Mutations in a minibinder for an endonuclease

What can a small protein hold on to when an exposed tyrosine is ringed by aspartates? That is the surface considered here, on an endonuclease from Lactococcus petauri. The ring of the tyrosine offers a flat, largely nonpolar face, while the aspartates carry negative charge. Every structure and every change in binding below is a computer prediction, and none has been confirmed by measurement.

Target, the endonuclease: MTQETWKKLDYYTSEKINCKIVGHFEVSNFGGCRYKNNNGVYRYIKPQVTSSEPRPRIDFLRSGVSWGDGKRHYVFLKRLVALAFIDNPDGLRNVGQYDKEPGNVNVDNLYWKN
Starting binder, 84 residues: GSSSSSSSAEKARAEHLEREASRLLNFLKRALAKGKPSPETVEDLRQAVKHLIKRAKKLPHISPRMVRILRRAQRLVKKLAKKQ

Predicted starting complex, target first:
């Protein structure tokens, strides 16, 4: 897939988080994250990467979207992409990467696993 | 109708597996075009293809398209491993 496409993501599910995403949040097949503000303008959320955690994470703080449980969560970008683009009818718990580069969260690099 | 939640679930599982297989095939094509993935990546791809085949064999019916995808994936992962 050579073109970036975007999907709205309304819910986040994991073992510890099962809540609605409040507001208009979108994820792209390349791992982009954006929200639409009240004026219909997209704003982009930059993933966080540190030396101790090279896997990119997303934080909604100070964005136009929030967690429906009223809490603050840091979530892995790969899981957002997988939730948006890859069906999980068997309810597998984890997201794997075929290419082990932590920043490669392209949907083609992701799969659901136990 | 003849539809049941069990029959619906089997169709959804088959459709999901076919989409998963298609995505893996596309990744294999890209990996071959780029060359030189790590040995760990090649082994993960080999196991992913093997696992998909095992899951496909548990389905009561496998579409001809699914069979073609899995055969191509097997061939491509073997070719990718040879490039190591």

The tyrosine is Y98 of the target, in a loop with D99 and K100. Nearby loops bring I86, D87, P89 and D90, a helix brings V107, D108 and N109, and a strand brings L110 and Y111. The binder is built from three helices. Its starting sequence has no reliably modelled pose, so its contacts cannot yet be listed.

Problem. Take the starting design as the parent sequence and make four mutations: R13->A, R19->T and R23->F in helix 1, and R55->N in helix 2. No contacts can be assigned to the old arginines. Is binding to the target enhanced by this variant?

Solution. No, it is predicted to be diminished, and the parent sequence stays. The variant has no dependable pose either, so contacts explain nothing here. One inference is that losing four positive charges makes the binder less attractive to an acidic surface.

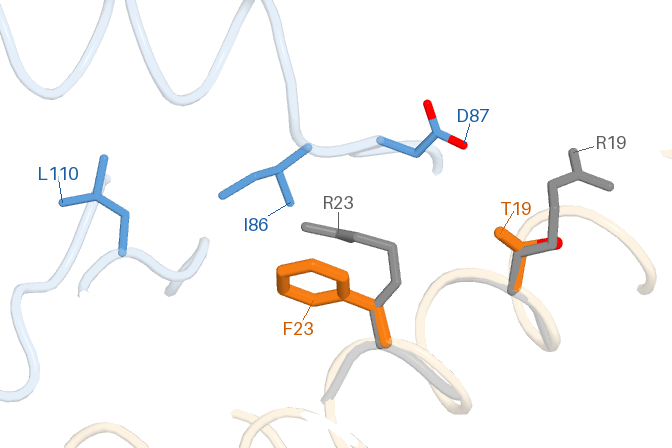
R23->F and R19->T near I86, D87 and L110 of the target, with the old side chains gray, the new ones orange and the target's residues blue; the old binder is laid onto the new pose. In every panel, a dashed line is a polar contact in that particular model; the description keeps to bonds found in a majority of the models.

Problem. Return to the same parent and make H16->A and L28->S in helix 1, with D44->G and H51->K in helix 2. Again the old contacts are unknown. Is it correct to say that this variant outperforms the parent sequence?

Solution. Correct; it is predicted to bind better, and all four mutations are carried forward. A16 now rests against P89 of the target, while S28, G44 and K51 have no lasting contact with it. Perhaps a small nonpolar alanine suits the proline better than a bulkier, polar histidine, but the four changes arrive together and cannot be credited separately.

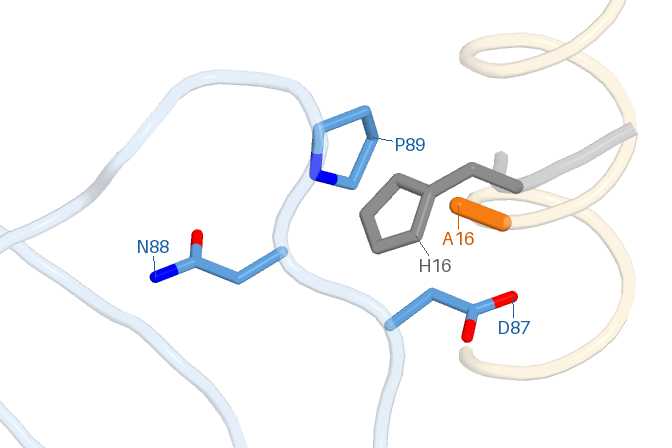
H16->A beside D87, N88 and P89 of the target.

Problem. The new parent has R30 in helix 1, which lies against D108 of the target and forms a salt bridge with it. Now make a single mutation, R30->S. Would this be a stronger or a weaker candidate?

Solution. Much stronger, by prediction, and S30 is carried forward. S30 itself has no stable contact with the target, but the binder's N26 now packs against D108. Since this mutation stands alone, the gain belongs to it. A plausible inference is that the shorter side chain makes room for N26; why that should outweigh a lost salt bridge, the contacts do not say.

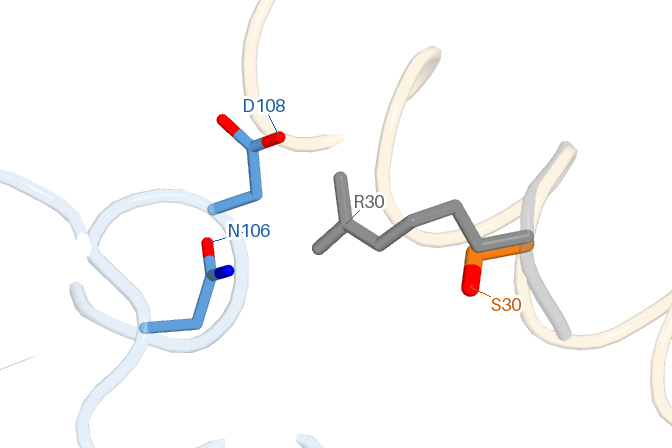
R30->S near N106 and D108 of the target.

Problem. In the current parent, L24 and A48 pack against Y98, N26 against D108, and T41 against D99. Mutate all four: L24->E and N26->R in helix 1, T41->W and A48->W in helix 2. Label the variant as gain, loss or neutral.

Solution. Loss, and a large one, according to the prediction; the parent is kept. No trustworthy pose remains, so the new side chains cannot be placed. Size may be part of the trouble, since tryptophan is far larger than the alanine it replaces at 48.

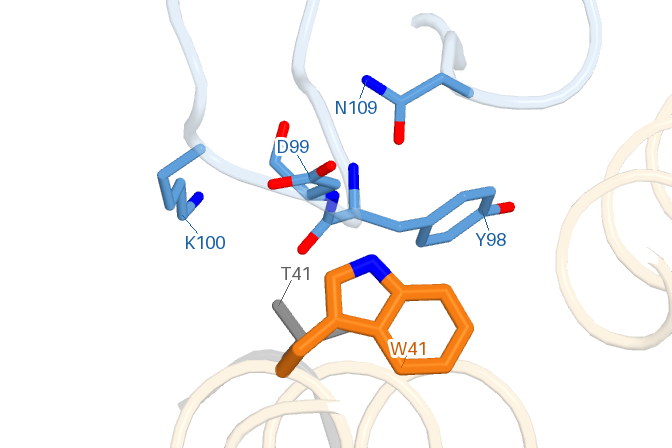
T41->W near Y98, D99, K100 and N109 of the target, with the variant laid onto the earlier design's pose.

Problem. R13 of the binder touches P89 and D90, and R23 reaches I86, V107 and D108. L24 and A48 meet Y98. Change them by R13->T, R23->N, L24->V and A48->F. Is binding enhanced?

Solution. No, it is predicted to be greatly diminished, and the parent stands. The variant's pose is too uncertain to read contacts from. A likely contributor is the loss of positive charge at 13 and 23, beside D90 and D108, though the mutations are not separated.

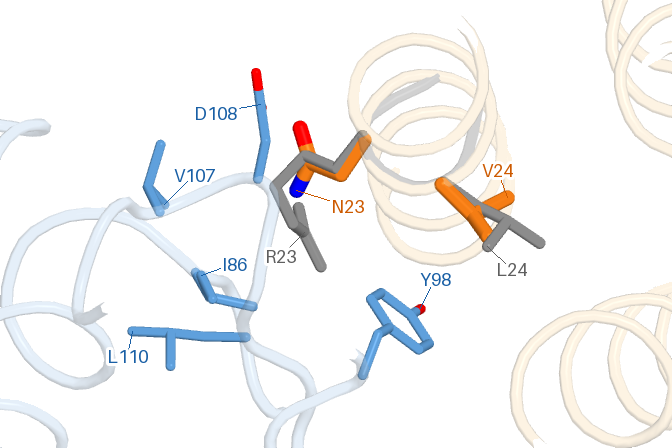
R23->N and L24->V near I86, Y98, V107, D108 and L110 of the target, with the variant laid onto the earlier design's pose.

Problem. F27, in helix 1, touches Y98, D99, D108 and N109 of the target. L24 and L45 lean on Y98, and T41 on D99. Consider L24->M, F27->L, T41->V and L45->F. Is it correct to say that this variant outperforms the parent sequence?

Solution. Incorrect; it is expected to fall far behind, and nothing is carried forward. The interface can no longer be modelled with confidence. These are mostly modest swaps, but F27->L removes an aromatic ring from the residue with the widest set of contacts, which may matter.

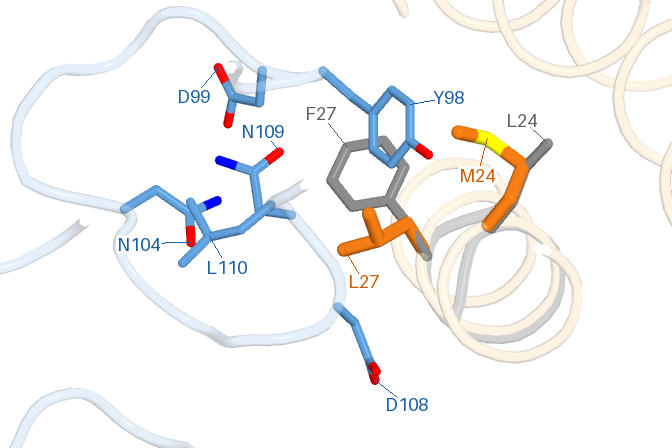
F27->L and L24->M near Y98, D99, N104, D108, N109 and L110 of the target, with the variant laid onto the earlier design's pose.

Problem. Keep the parent and try E20->D, R23->F, L24->R and F27->S, all in helix 1. E20 only grazes Y98 and Y111; R23 packs on I86, V107 and D108, L24 on Y98, and F27 on Y98, D99, D108 and N109. Is this a stronger or a weaker candidate?

Solution. Much weaker, it is predicted, so the parent is retained. There is no reliable pose to inspect. The inference is that position 23 loses its charge near D108 while position 27 loses its ring near Y98.

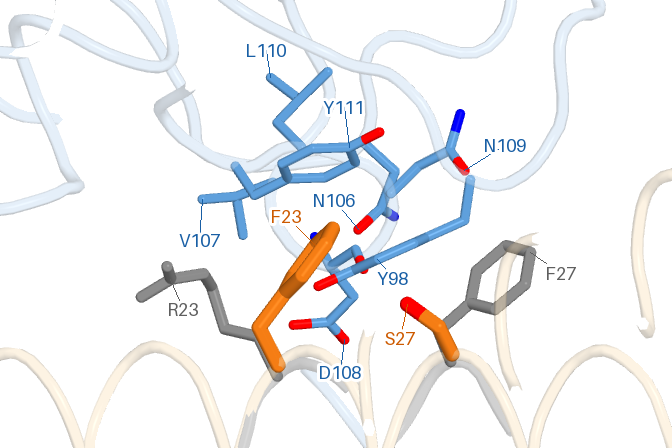
R23->F and F27->S near Y98, N106, V107, D108, N109, L110 and Y111 of the target, with the variant laid onto the earlier design's pose.

Problem. R19 forms a salt bridge with D87 of the target. Replace it by R19->H, and add R23->Y, F27->T and T41->E. The old R23 and F27 both touch D108, and T41 touches D99. Gain, loss or neutral?

Solution. A large loss, as predicted, and the parent remains. The new contacts cannot be resolved. Less positive charge now faces D87 and D108, and E41 would add negative charge near D99; together these plausibly work against binding.

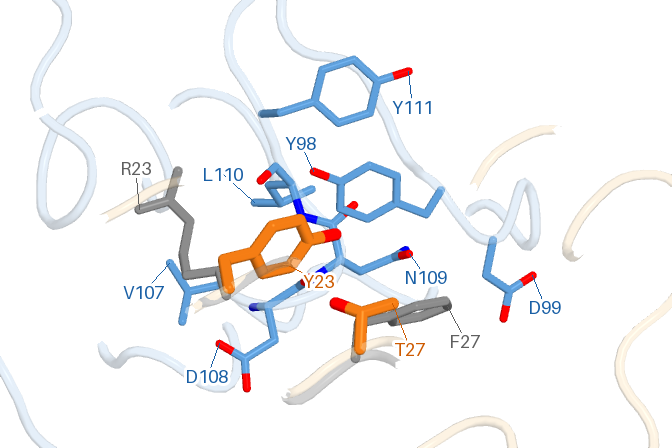
R23->Y and F27->T near Y98, D99, V107, D108, N109, L110 and Y111 of the target, with the variant laid onto the earlier design's pose.

Problem. Now mutate R13->S, R19->Y, R23->M and L24->I in helix 1. The old residues meet P89 and D90, D87, the group I86, V107 and D108, and Y98, in that order. Is binding enhanced?

Solution. No, the prediction is a severe drop, and the parent is kept. This time the binder is placed differently: Y19 hydrogen-bonds to E4 of the target and M23 packs on F30, while S13 and I24 hold nothing steadily. With three arginines gone, the pull toward the aspartates is presumably weaker.

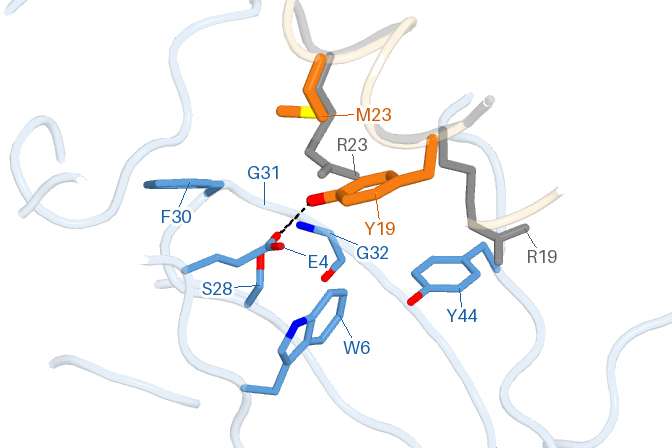
R19->Y and R23->M near E4, W6, S28, F30, G31, G32 and Y44 of the target, with the old binder laid onto the new pose.

Problem. Move away from the interface. Make S7->P and S8->P at the start of helix 1, K36->G in a loop, and K82->A in helix 3. None of the old residues has a lasting contact with the target. Does this variant outperform the parent sequence?

Solution. Yes, it is predicted to do better, and all four mutations join the parent. The new residues do not touch the target steadily either, so contacts do not explain the gain. Proline stiffens a chain and glycine loosens it, so an effect on the binder's own shape is possible.

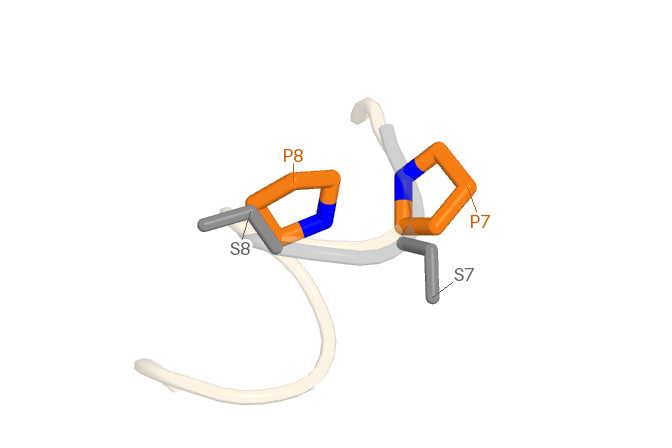
S7->P and S8->P, with no target residue close enough to be drawn.

Problem. From this updated parent, make L24->M, E40->A, L45->K and A48->E. The old L24, L45 and A48 all pack on Y98; E40 only brushes K100. Is the variant a stronger or a weaker candidate?

Solution. Far weaker, by prediction, and it is set aside. No pose can be trusted. K45 and E48 would put charged groups where nonpolar ones met the tyrosine, a reasonable suspicion but not an isolated cause.

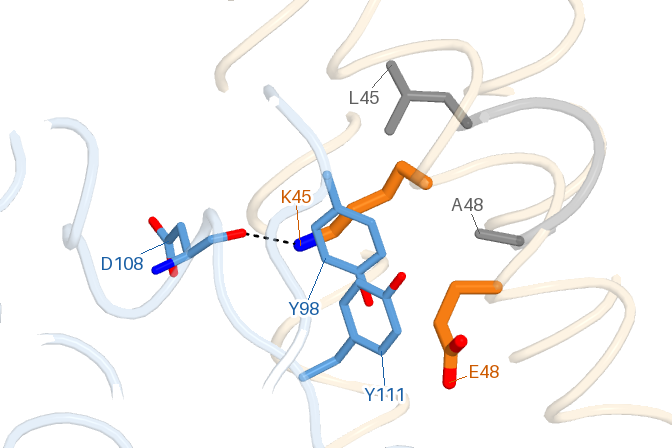
L45->K and A48->E near Y98, D108 and Y111 of the target.

Problem. Next come R13->Q, A16->I, L45->M and A48->V. R13 touches P89 and D90, A16 touches P89, and L45 and A48 touch Y98. Gain, loss or neutral?

Solution. Loss, and again a large predicted one; the parent is unchanged. The contacts are lost from view, with no confident model. Both alanines have become bulkier, so crowding against P89 and Y98 is one possible reason.

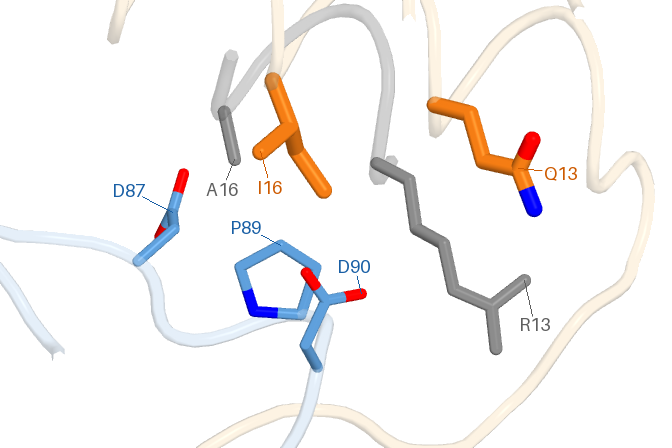
A16->I and R13->Q near D87, P89 and D90 of the target.

Problem. Try E20->R, R23->E, F27->A and E40->D. The old R23 lies against I86, V107 and D108, F27 against Y98, D99, D108 and N109, while E20 and E40 have only slight contacts, with Y98 and Y111 and with K100. Is binding enhanced?

Solution. No, it is predicted to be much reduced, and the parent holds. The variant gives no dependable pose. R23->E reverses a charge close to D108, where two negative groups should repel, and F27->A removes a ring; either could contribute.

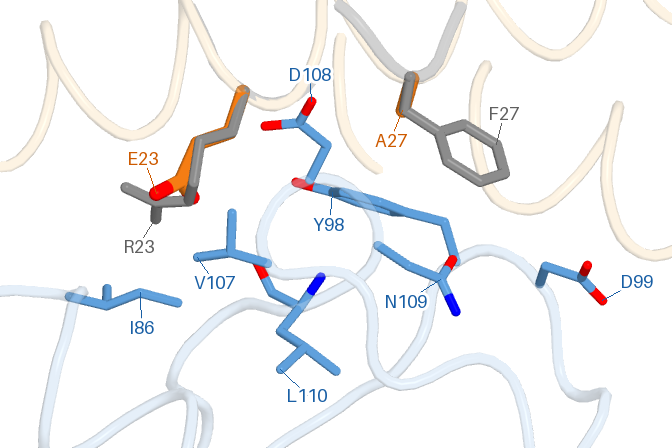
R23->E and F27->A near I86, Y98, D99, V107, D108, N109 and L110 of the target, with the variant laid onto the earlier design's pose.

Problem. Make R19->K, E20->W, R23->V and L24->W. R19 pairs with D87, E20 grazes Y98 and Y111, R23 packs on I86, V107 and D108, and L24 packs on Y98. Does the variant outperform the parent sequence?

Solution. It does not; a far poorer result is predicted, and the parent stays. The pose is again unreliable. K19 keeps its positive charge, so charge at 19 alone does not secure binding; V23 loses its charge near D108, which may count for more.

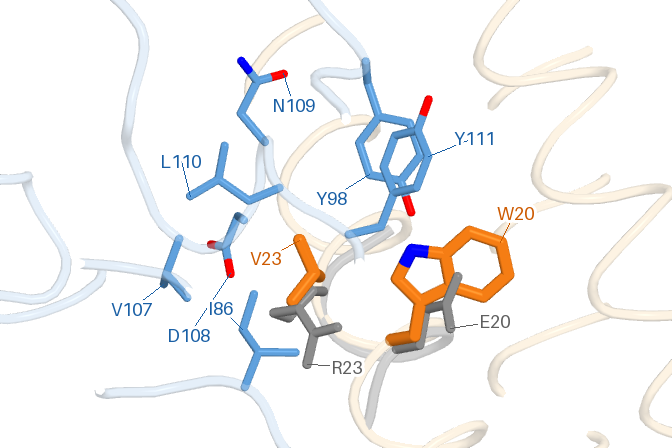
R23->V and E20->W near I86, Y98, V107, D108, N109, L110 and Y111 of the target, with the variant laid onto the earlier design's pose.

Problem. Make one mutation in helix 3, A73->L. A73 has no stable contact with the target. Is the result a stronger or a weaker candidate?

Solution. Weaker, it is predicted, and A73 is kept. L73 does not settle on the target either, so the contacts give no reason. The cause may lie within the binder, where a larger side chain could disturb its packing.

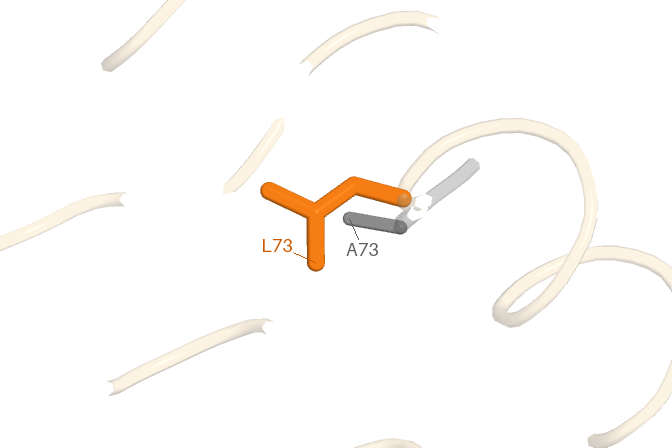
A73->L, with no target residue close enough to be drawn.

Problem. Finally, consider R13->K, A16->V, F27->Y and L45->F. The old residues touch P89 and D90, then P89, then Y98, D99, D108 and N109, and then Y98. Gain, loss or neutral?

Solution. A large loss, by prediction, with no reliable pose. K13 keeps a charge and Y27 keeps a ring, so those general features are not sufficient here. V16 is bulkier than alanine beside P89, which may hurt, but no single mutation can be blamed.

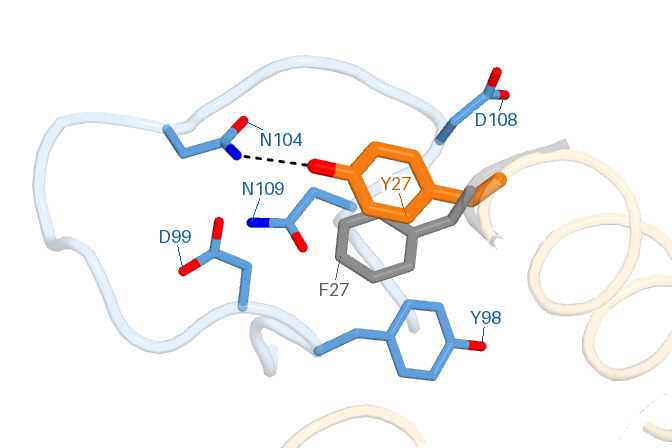
F27->Y near Y98, D99, N104, D108 and N109 of the target.

The best design is therefore the parent that gained S7->P, S8->P, K36->G and K82->A, on top of H16->A, L28->S, D44->G, H51->K and R30->S. It is predicted to be far better than the start.

Final binder: GSSSSSPPAEKARAEALEREASRLLNFSKSALAKGGPSPETVEGLRQAVKKLIKRAKKLPHISPRMVRILRRAQRLVKKLAAKQ

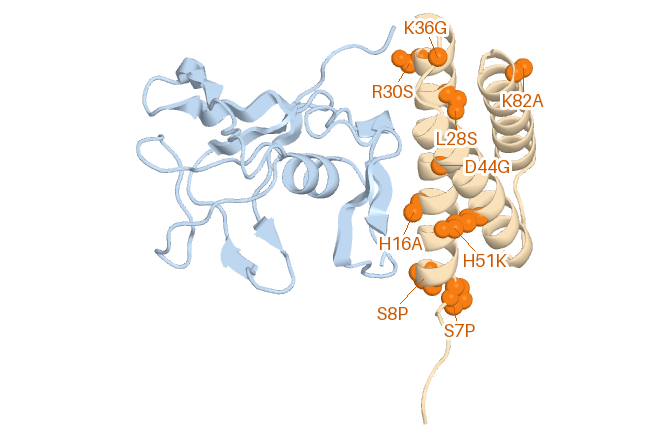
The whole final complex, with the target pale blue, the binder pale orange and the side chains that differ from the start shown as orange spheres.

What, then, does this target want from a binder? The predictions favor a nonpolar patch over Y98, made by L24, F27, L45 and A48, with F27 also reaching D99, D108 and N109. Around it they favor arginines facing the acidic residues: R13 by P89 and D90, R19 paired with D87, and R23 by I86, V107 and D108. Small or modest side chains complete the fit: A16 at P89, N26 at D108 and T41 at D99. Every replacement tried at these positions in the modelled interface came out worse, even conservative ones, but always in company, so how much each position matters remains uncertain. It seems wise to avoid removing positive charge at 23, enlarging A16 or A48, and placing acidic groups near the aspartates. Yet charge is not always welcome: R30->S, tested alone, is predicted to help greatly. Positions away from the target deserve care too, since A73->L alone is predicted to hurt.